The target was an HPt domain-containing protein from Nitrososphaerota.

Target sequence: MSEEFLRVAKKEVSDDISAIGNLLKTCSTDSDVQKTASEIEKHIHKIKGLAPMMGQVEIGEVAALLDTLLKLVVSGRKIDGIYETLCSSFDTMDKKINGLDSDMLSLRSQILQVHKSVLQ

Starting binder sequence: SKEDKEYKKVLGNIKELKEFLSDQFNSVAGKPNPTVFEAQDVADNAEEAAGLFMKVANEMLSKKRQKIVKKKLKKLIKKFKKLAKKLIKKILN

Co-folded model of the target and the binder:
Amino acid sequence: MSEEFLRVAKKEVSDDISAIGNLLKTCSTDSDVQKTASEIEKHIHKIKGLAPMMGQVEIGEVAALLDTLLKLVVSGRKIDGIYETLCSSFDTMDKKINGLDSDMLSLRSQILQVHKSVLQ
Amino acid sequence: SKEDKEYKKVLGNIKELKEFLSDQFNSVAGKPNPTVFEAQDVADNAEEAAGLFMKVANEMLSKKRQKIVKKKLKKLIKKFKKLAKKLIKKILN
Repeated sequence: MSEEFLRVAKKEVSDDISAIGNLLKTCSTDSDVQKTASEIEKHIHKIKGLAPMMGQVEIGEVAALLDTLLKLVVSGRKIDGIYETLCSSFDTMDKKINGLDSDMLSLRSQILQVHKSVLQ
Repeated sequence: SKEDKEYKKVLGNIKELKEFLSDQFNSVAGKPNPTVFEAQDVADNAEEAAGLFMKVANEMLSKKRQKIVKKKLKKLIKKFKKLAKKLIKKILN
């Protein structure tokens, strides 16, 4: 991919990550996430599609798991731990996209373990 | 010229995008139990990526070549929307 595409894609993904962070500021519980889940899912869905195209495979993989969880929340399911998972994911993805130390593999494993009954 | 070089890069990137989306579609279509959501994701990704490619083309190319790129990206979006719709019909039947 060209340098210009990578620059534009990085900005778009970074903006979506930031938007998720801002939405999470309006939440403090899993129940609060239920109300906001549709908006969060829209941003996660974009990250899922775009991150791999800019070489952010790890961000893309985490976004795919979160999109699955959020689609279920939007459909009416209650997922214990979804607020904490979204907050941890935002923090780690934000660090990763900005070139800071982040442990995306540990995050991915944690999401799979915490939400095992839903993601299997 | 400089614009000719940039135009070739844009066309090459569209070819790479088409290959990427084709691989994504084939991966979904090849699953034993693909979902409607997974099939729709391919069409959504085509539309999102084409939008970003159009932003890049607008920055780098003349209006004449922007029109050519836009037409190519519209065809790409149409292709993957059609493939996704066809797969969705298969899933629901």

All structures and binding outcomes described here were predicted by computation, and none was measured.

The swap E59M left predicted affinity about the same. Binder E59 had formed a salt bridge with target R7, whereas methionine lay against target V8, so a nonpolar contact may have offset the lost charge pair. The starting design remained the template, the best design so far and the basis for the next variant.

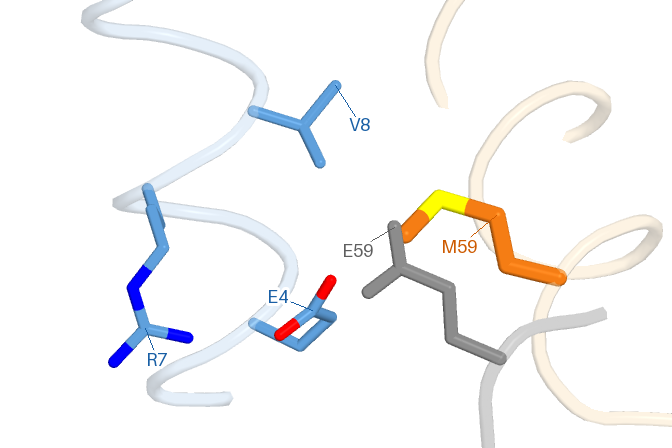
E59M is shown with the old side chain in gray, the new one in orange, and target E4, R7 and V8 in blue. Only one of the repeated predictions is pictured each time, with dashes for its possible hydrogen bonds; the discussion ignores those that don't recur across predictions.

A variant combining D41Y, E48W, A49W and M60R was a poorer predicted binder. The original residues had met target H45, K48 and K71 (from D41), K46 (E48), M53 (A49) and E4 (M60). The variant could not be placed reliably on the target. Lost salt bridges and added bulk were plausible causes, but no single swap could be blamed.

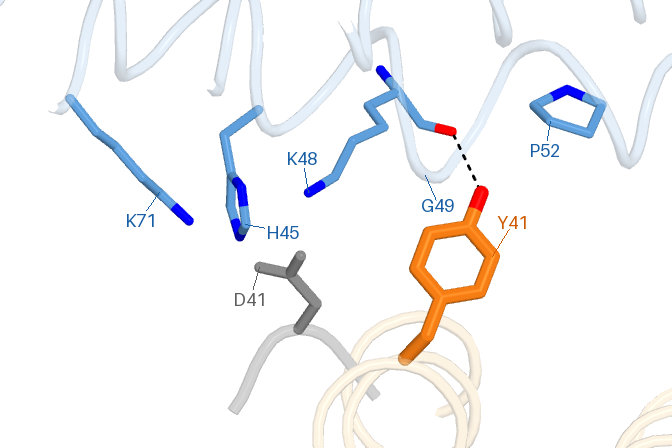
D41Y is shown with target H45, K48, G49, P52 and K71.

With V56F, predicted affinity hardly moved. Valine had touched target E4, F5 and V8, and the ring kept only E4. A salt bridge from binder K9 to target E4 appeared as that from binder E59 to target R7 disappeared, suggesting a rearrangement without net benefit. The template stood.

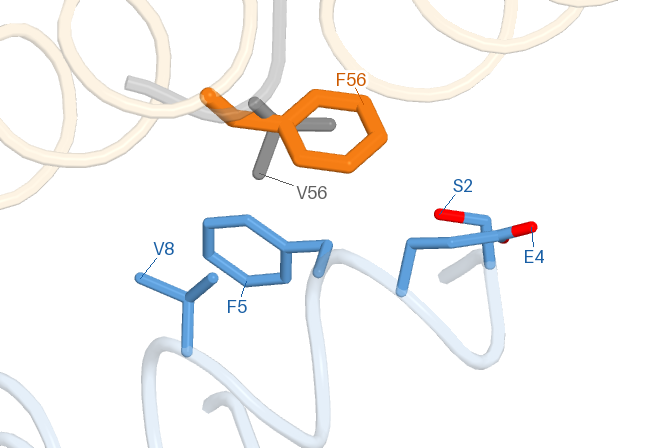
V56F appears with target S2, E4, F5 and V8.

D41E lowered predicted affinity. The binder's aspartate had rested against target H45 and paired with target K48 and K71, close to the target's acidic D67. The glutamate variant had no dependable binding geometry. Since the charge was unchanged, side-chain length probably mattered here.

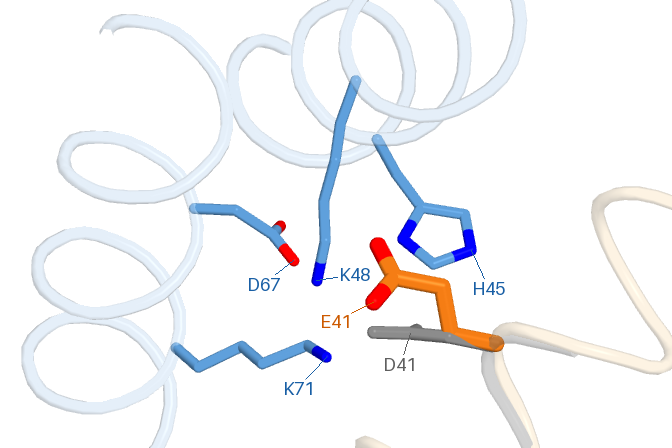
The D41E variant is laid onto the earlier design's pose, beside target H45, K48, D67 and K71.

The L52F variant was about level with the template as a predicted binder and was not kept. Phenylalanine occupied the same largely nonpolar patch as leucine, formed by target F5, V8, A9, E12 and L50. The ring seemed tolerated, although contacts shifted elsewhere, including loss of the hydrogen bond from binder D44 to target H45.

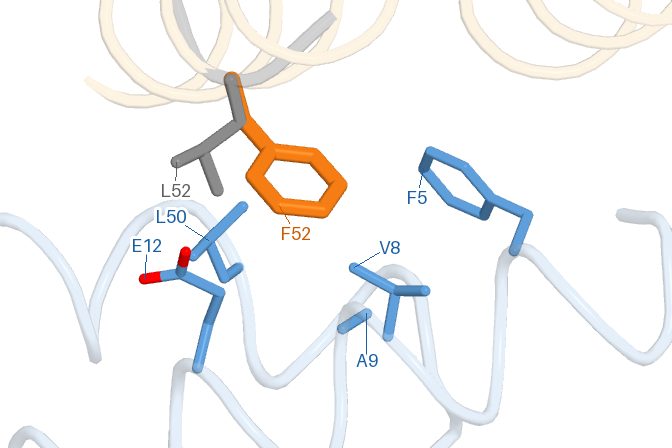
L52F is shown among target F5, V8, A9, E12 and L50, with the old binder laid onto the new pose.

E16Q made no appreciable difference to predicted affinity, and glutamate stayed. Both side chains hydrogen-bonded to the backbone of target M1, and glutamine also leaned against that residue. The bond apparently did not require a charge.

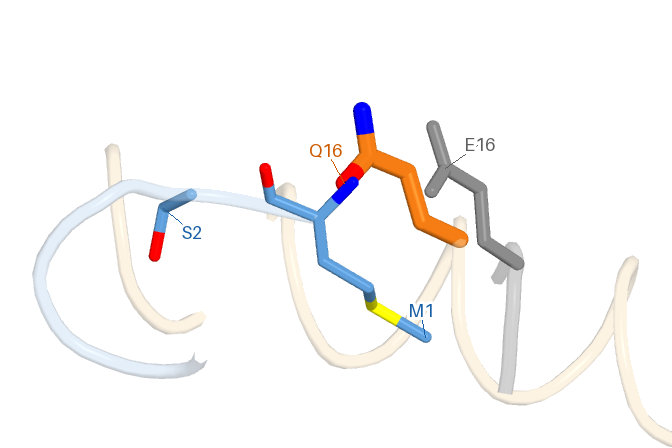
E16Q is shown beside target M1 and S2.

Together, N13H, F20V, N45L and L52H gave a poorer predicted binder. In the template, binder N13 had hydrogen-bonded to target S2, F20 had covered target P52 and M53, N45 had grazed target G49 and M53, and L52 had filled the patch around target F5. The variant's placement was too uncertain to show which change mattered.

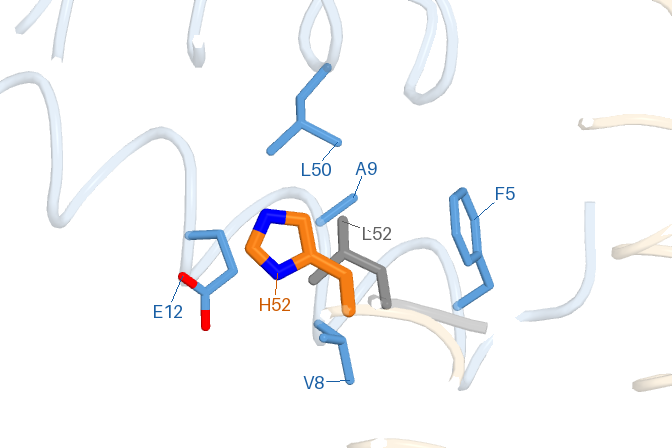
L52H appears with target F5, V8, A9, E12 and L50.

With N13D, predicted affinity was far higher, and this variant became the template. Aspartate kept asparagine's contact with target M1 and its hydrogen bonds to the backbone and side chain of target S2, while packing against S2 as well. Binder K9 also gained a salt bridge to target E4. A carboxylate is a strong hydrogen-bond acceptor and may have suited the partial positive charge at the start of the target's first helix.

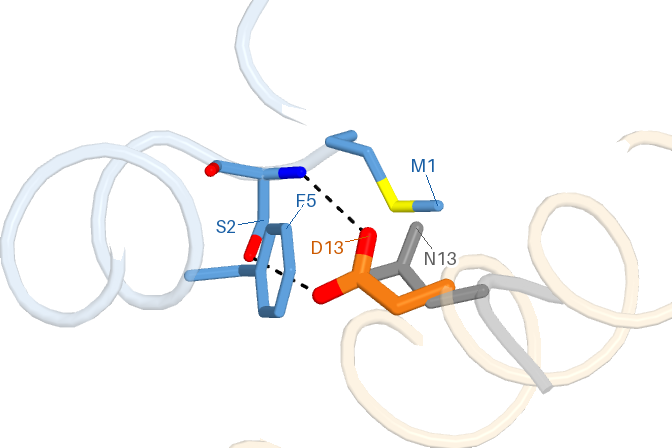
N13D is shown with target M1, S2 and F5.

L17K produced a poorer predicted binder. Leucine had sat against target M53, but lysine only brushed target M1, F5 and M53, and binder F20 lost contact with target P52 and M53. Introducing a charge probably disrupted this small hydrophobic cluster.

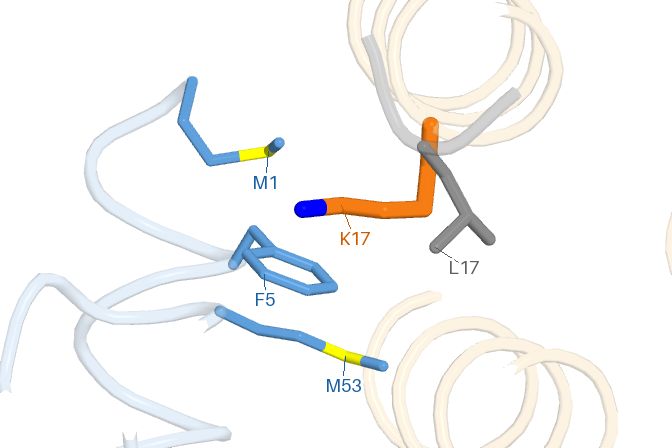
L17K appears beside target M1, F5 and M53.

Predicted affinity was lower with K9Q. Binder K9 had formed a salt bridge with target E4, whereas neutral glutamine simply lay against target S2. That contact was apparently no substitute for a positive charge near this acidic stretch of the target.

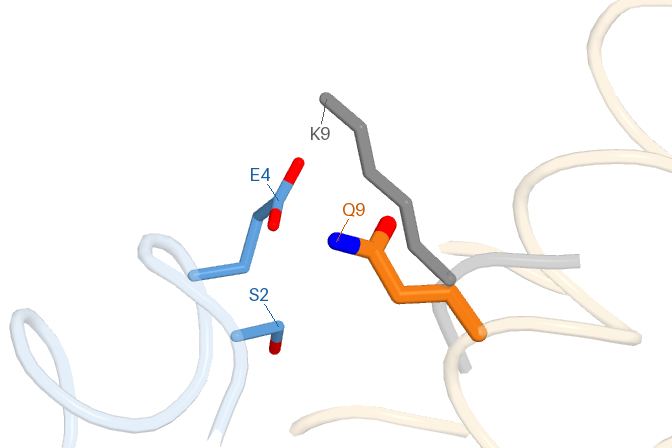
K9Q is shown with target S2 and E4.

L52V gave a better predicted binder and was carried forward. Valine retained leucine's contacts with target F5, V8, A9 and L50 but no longer reached target E12, while binder K55 settled against target V8 and E12. The shorter side chain may have let the helices fit together more comfortably.

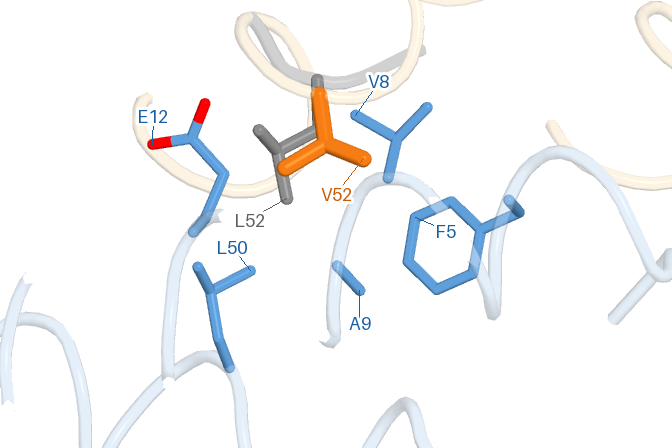
L52V is shown among target F5, V8, A9, E12 and L50.

The swap E48L raised predicted affinity greatly and entered the template. Glutamate had lain against target K46 and L50, with its charge close to that of target E12. Leucine kept the packing without the like-charge encounter. The site seemed to favor a nonpolar partner for the target's leucine and the hydrocarbon stem of its lysine.

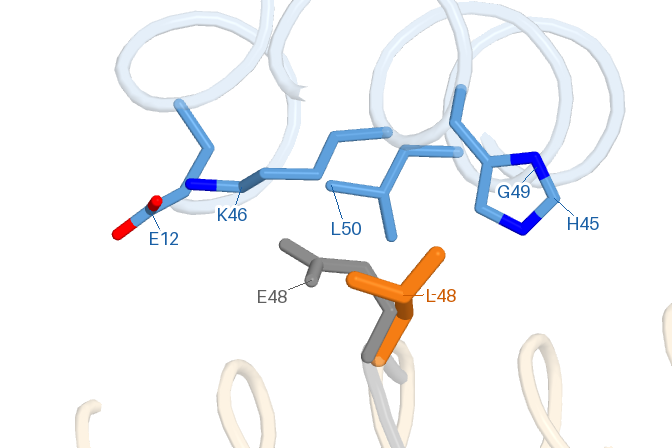
E48L appears with target E12, H45, K46, G49 and L50.

K55Y left predicted affinity essentially unchanged and was not adopted. Tyrosine preserved lysine's contact with target V8 but gave up the packing and salt bridge with target E12. That charge pair therefore appeared dispensable, at least with an aromatic replacement.

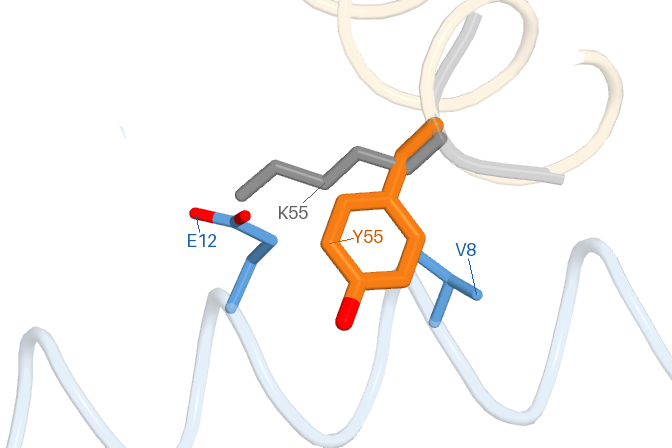
K55Y is shown beside target V8 and E12.

The variant carrying N26D, L48N, M60H and R65K had lower predicted affinity. Binder positions 26 and 65 made no consistent target contact before or after, and histidine at 60 added a hydrogen bond to the existing contact with target E4. Asparagine at 48 scarcely reached target K46 and L50, where leucine had packed. That loss was the likeliest cause, though it was not tested alone.

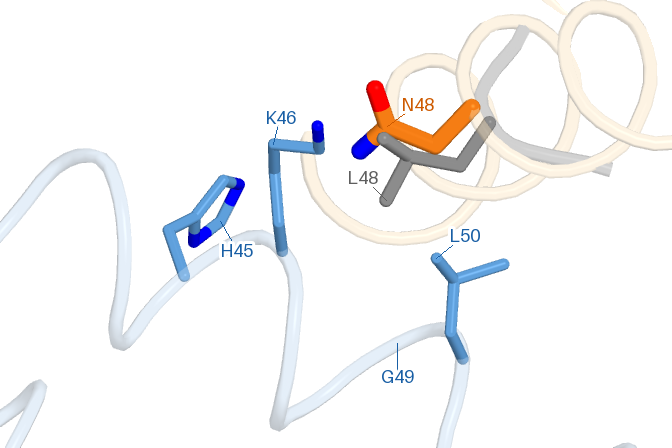
L48N is shown with target H45, K46, G49 and L50.

D13L made a far poorer predicted binder. Leucine still touched target S2, but lost aspartate's hydrogen bonds to it and its contact with target M1. Binder E16 also let go of target M1, and binder L17 of target M53. The polar bonds at position 13 seemed to have anchored this whole region.

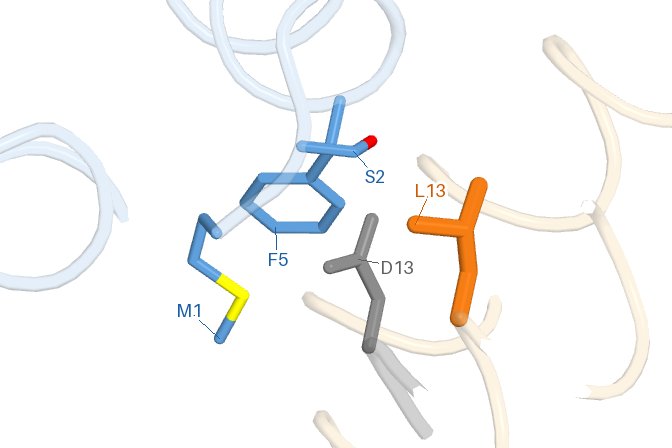
D13L appears beside target M1, S2 and F5.

Combining E6I, F37D, L48F and F53I gave higher predicted affinity, and all four swaps passed into the template. Binder I6 packed against target E4, which glutamate had only skimmed, and binder D37 replaced a ring contact with a salt bridge to target K71. Binder F48 reached target H45 as well as K46 and L50, while binder I53 kept target F5 but lost M1. Several of these changes could have helped, and their contributions could not be separated.

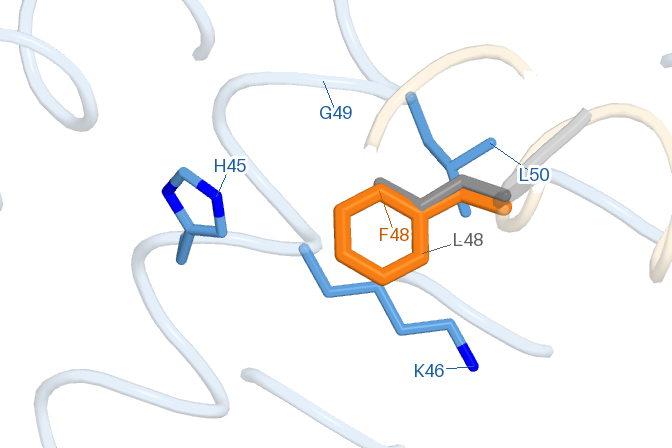
L48F is shown among target H45, K46, G49 and L50.

Predicted affinity fell sharply with V52W. Tryptophan touched target F5, V8, A9, E12 and L50, as valine did in this template, and also reached target V13, while binder N45 lost contact with target M53. These contacts alone did not explain so large a drop. Because phenylalanine had been tolerated earlier, the larger indole may have exceeded the available room.

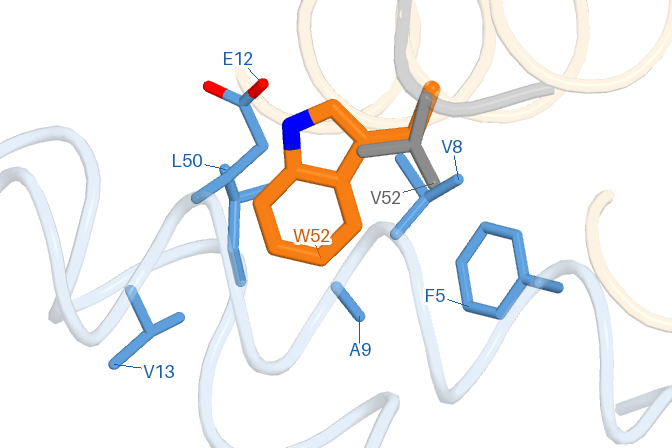
V52W appears with target F5, V8, A9, E12, V13 and L50.

The D41R variant was a poorer predicted binder. Aspartate had formed a salt bridge with target K48, whereas arginine brought a positive charge against that same lysine, probably turning attraction into repulsion.

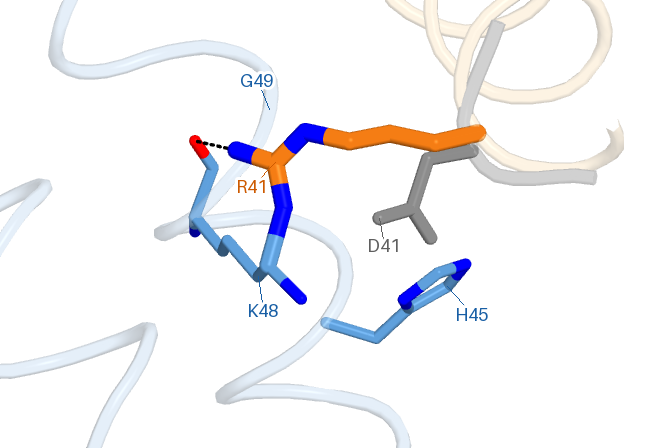
D41R is shown beside target H45, K48 and G49.

The best design overall carried E6I, N13D, F37D, E48F, L52V and F53I relative to the start, and was a far better predicted binder.

Its sequence: SKEDKIYKKVLGDIKELKEFLSDQFNSVAGKPNPTVDEAQDVADNAEFAAGVIMKVANEMLSKKRQKIVKKKLKKLIKKFKKLAKKLIKKILN

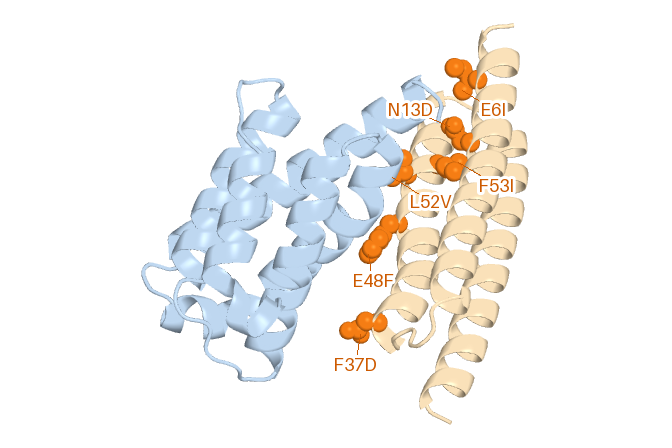
The final complex is shown with the target in pale blue, the binder in pale orange, and side chains that differ from the start as orange spheres.

Against this target, the predictions favored a nonpolar center flanked by well-placed charges. The center called for a hydrophobic residue at binder position 48, leucine or phenylalanine, against target K46 and L50, and a compact one at 52, with valine the best tried, against target F5, V8, A9 and L50. Binder L17 and F20 gave target M53 a nonpolar cover. On one flank, the predictions favored aspartate at binder position 13, hydrogen-bonded to target S2, and lysine at 9 near target E3 and E4. On the other, they favored aspartate at binder position 41 facing target K48; binder D37 paired with target K71, though its own contribution was not isolated. Binder positions 16, 55, 56 and 59 each tolerated the swap tried. The predictions argued against lysine at 17, leucine at 13, loss of the charge at 9, a longer or positive side chain at 41, an acidic or probably any small polar residue at 48, and tryptophan at 52.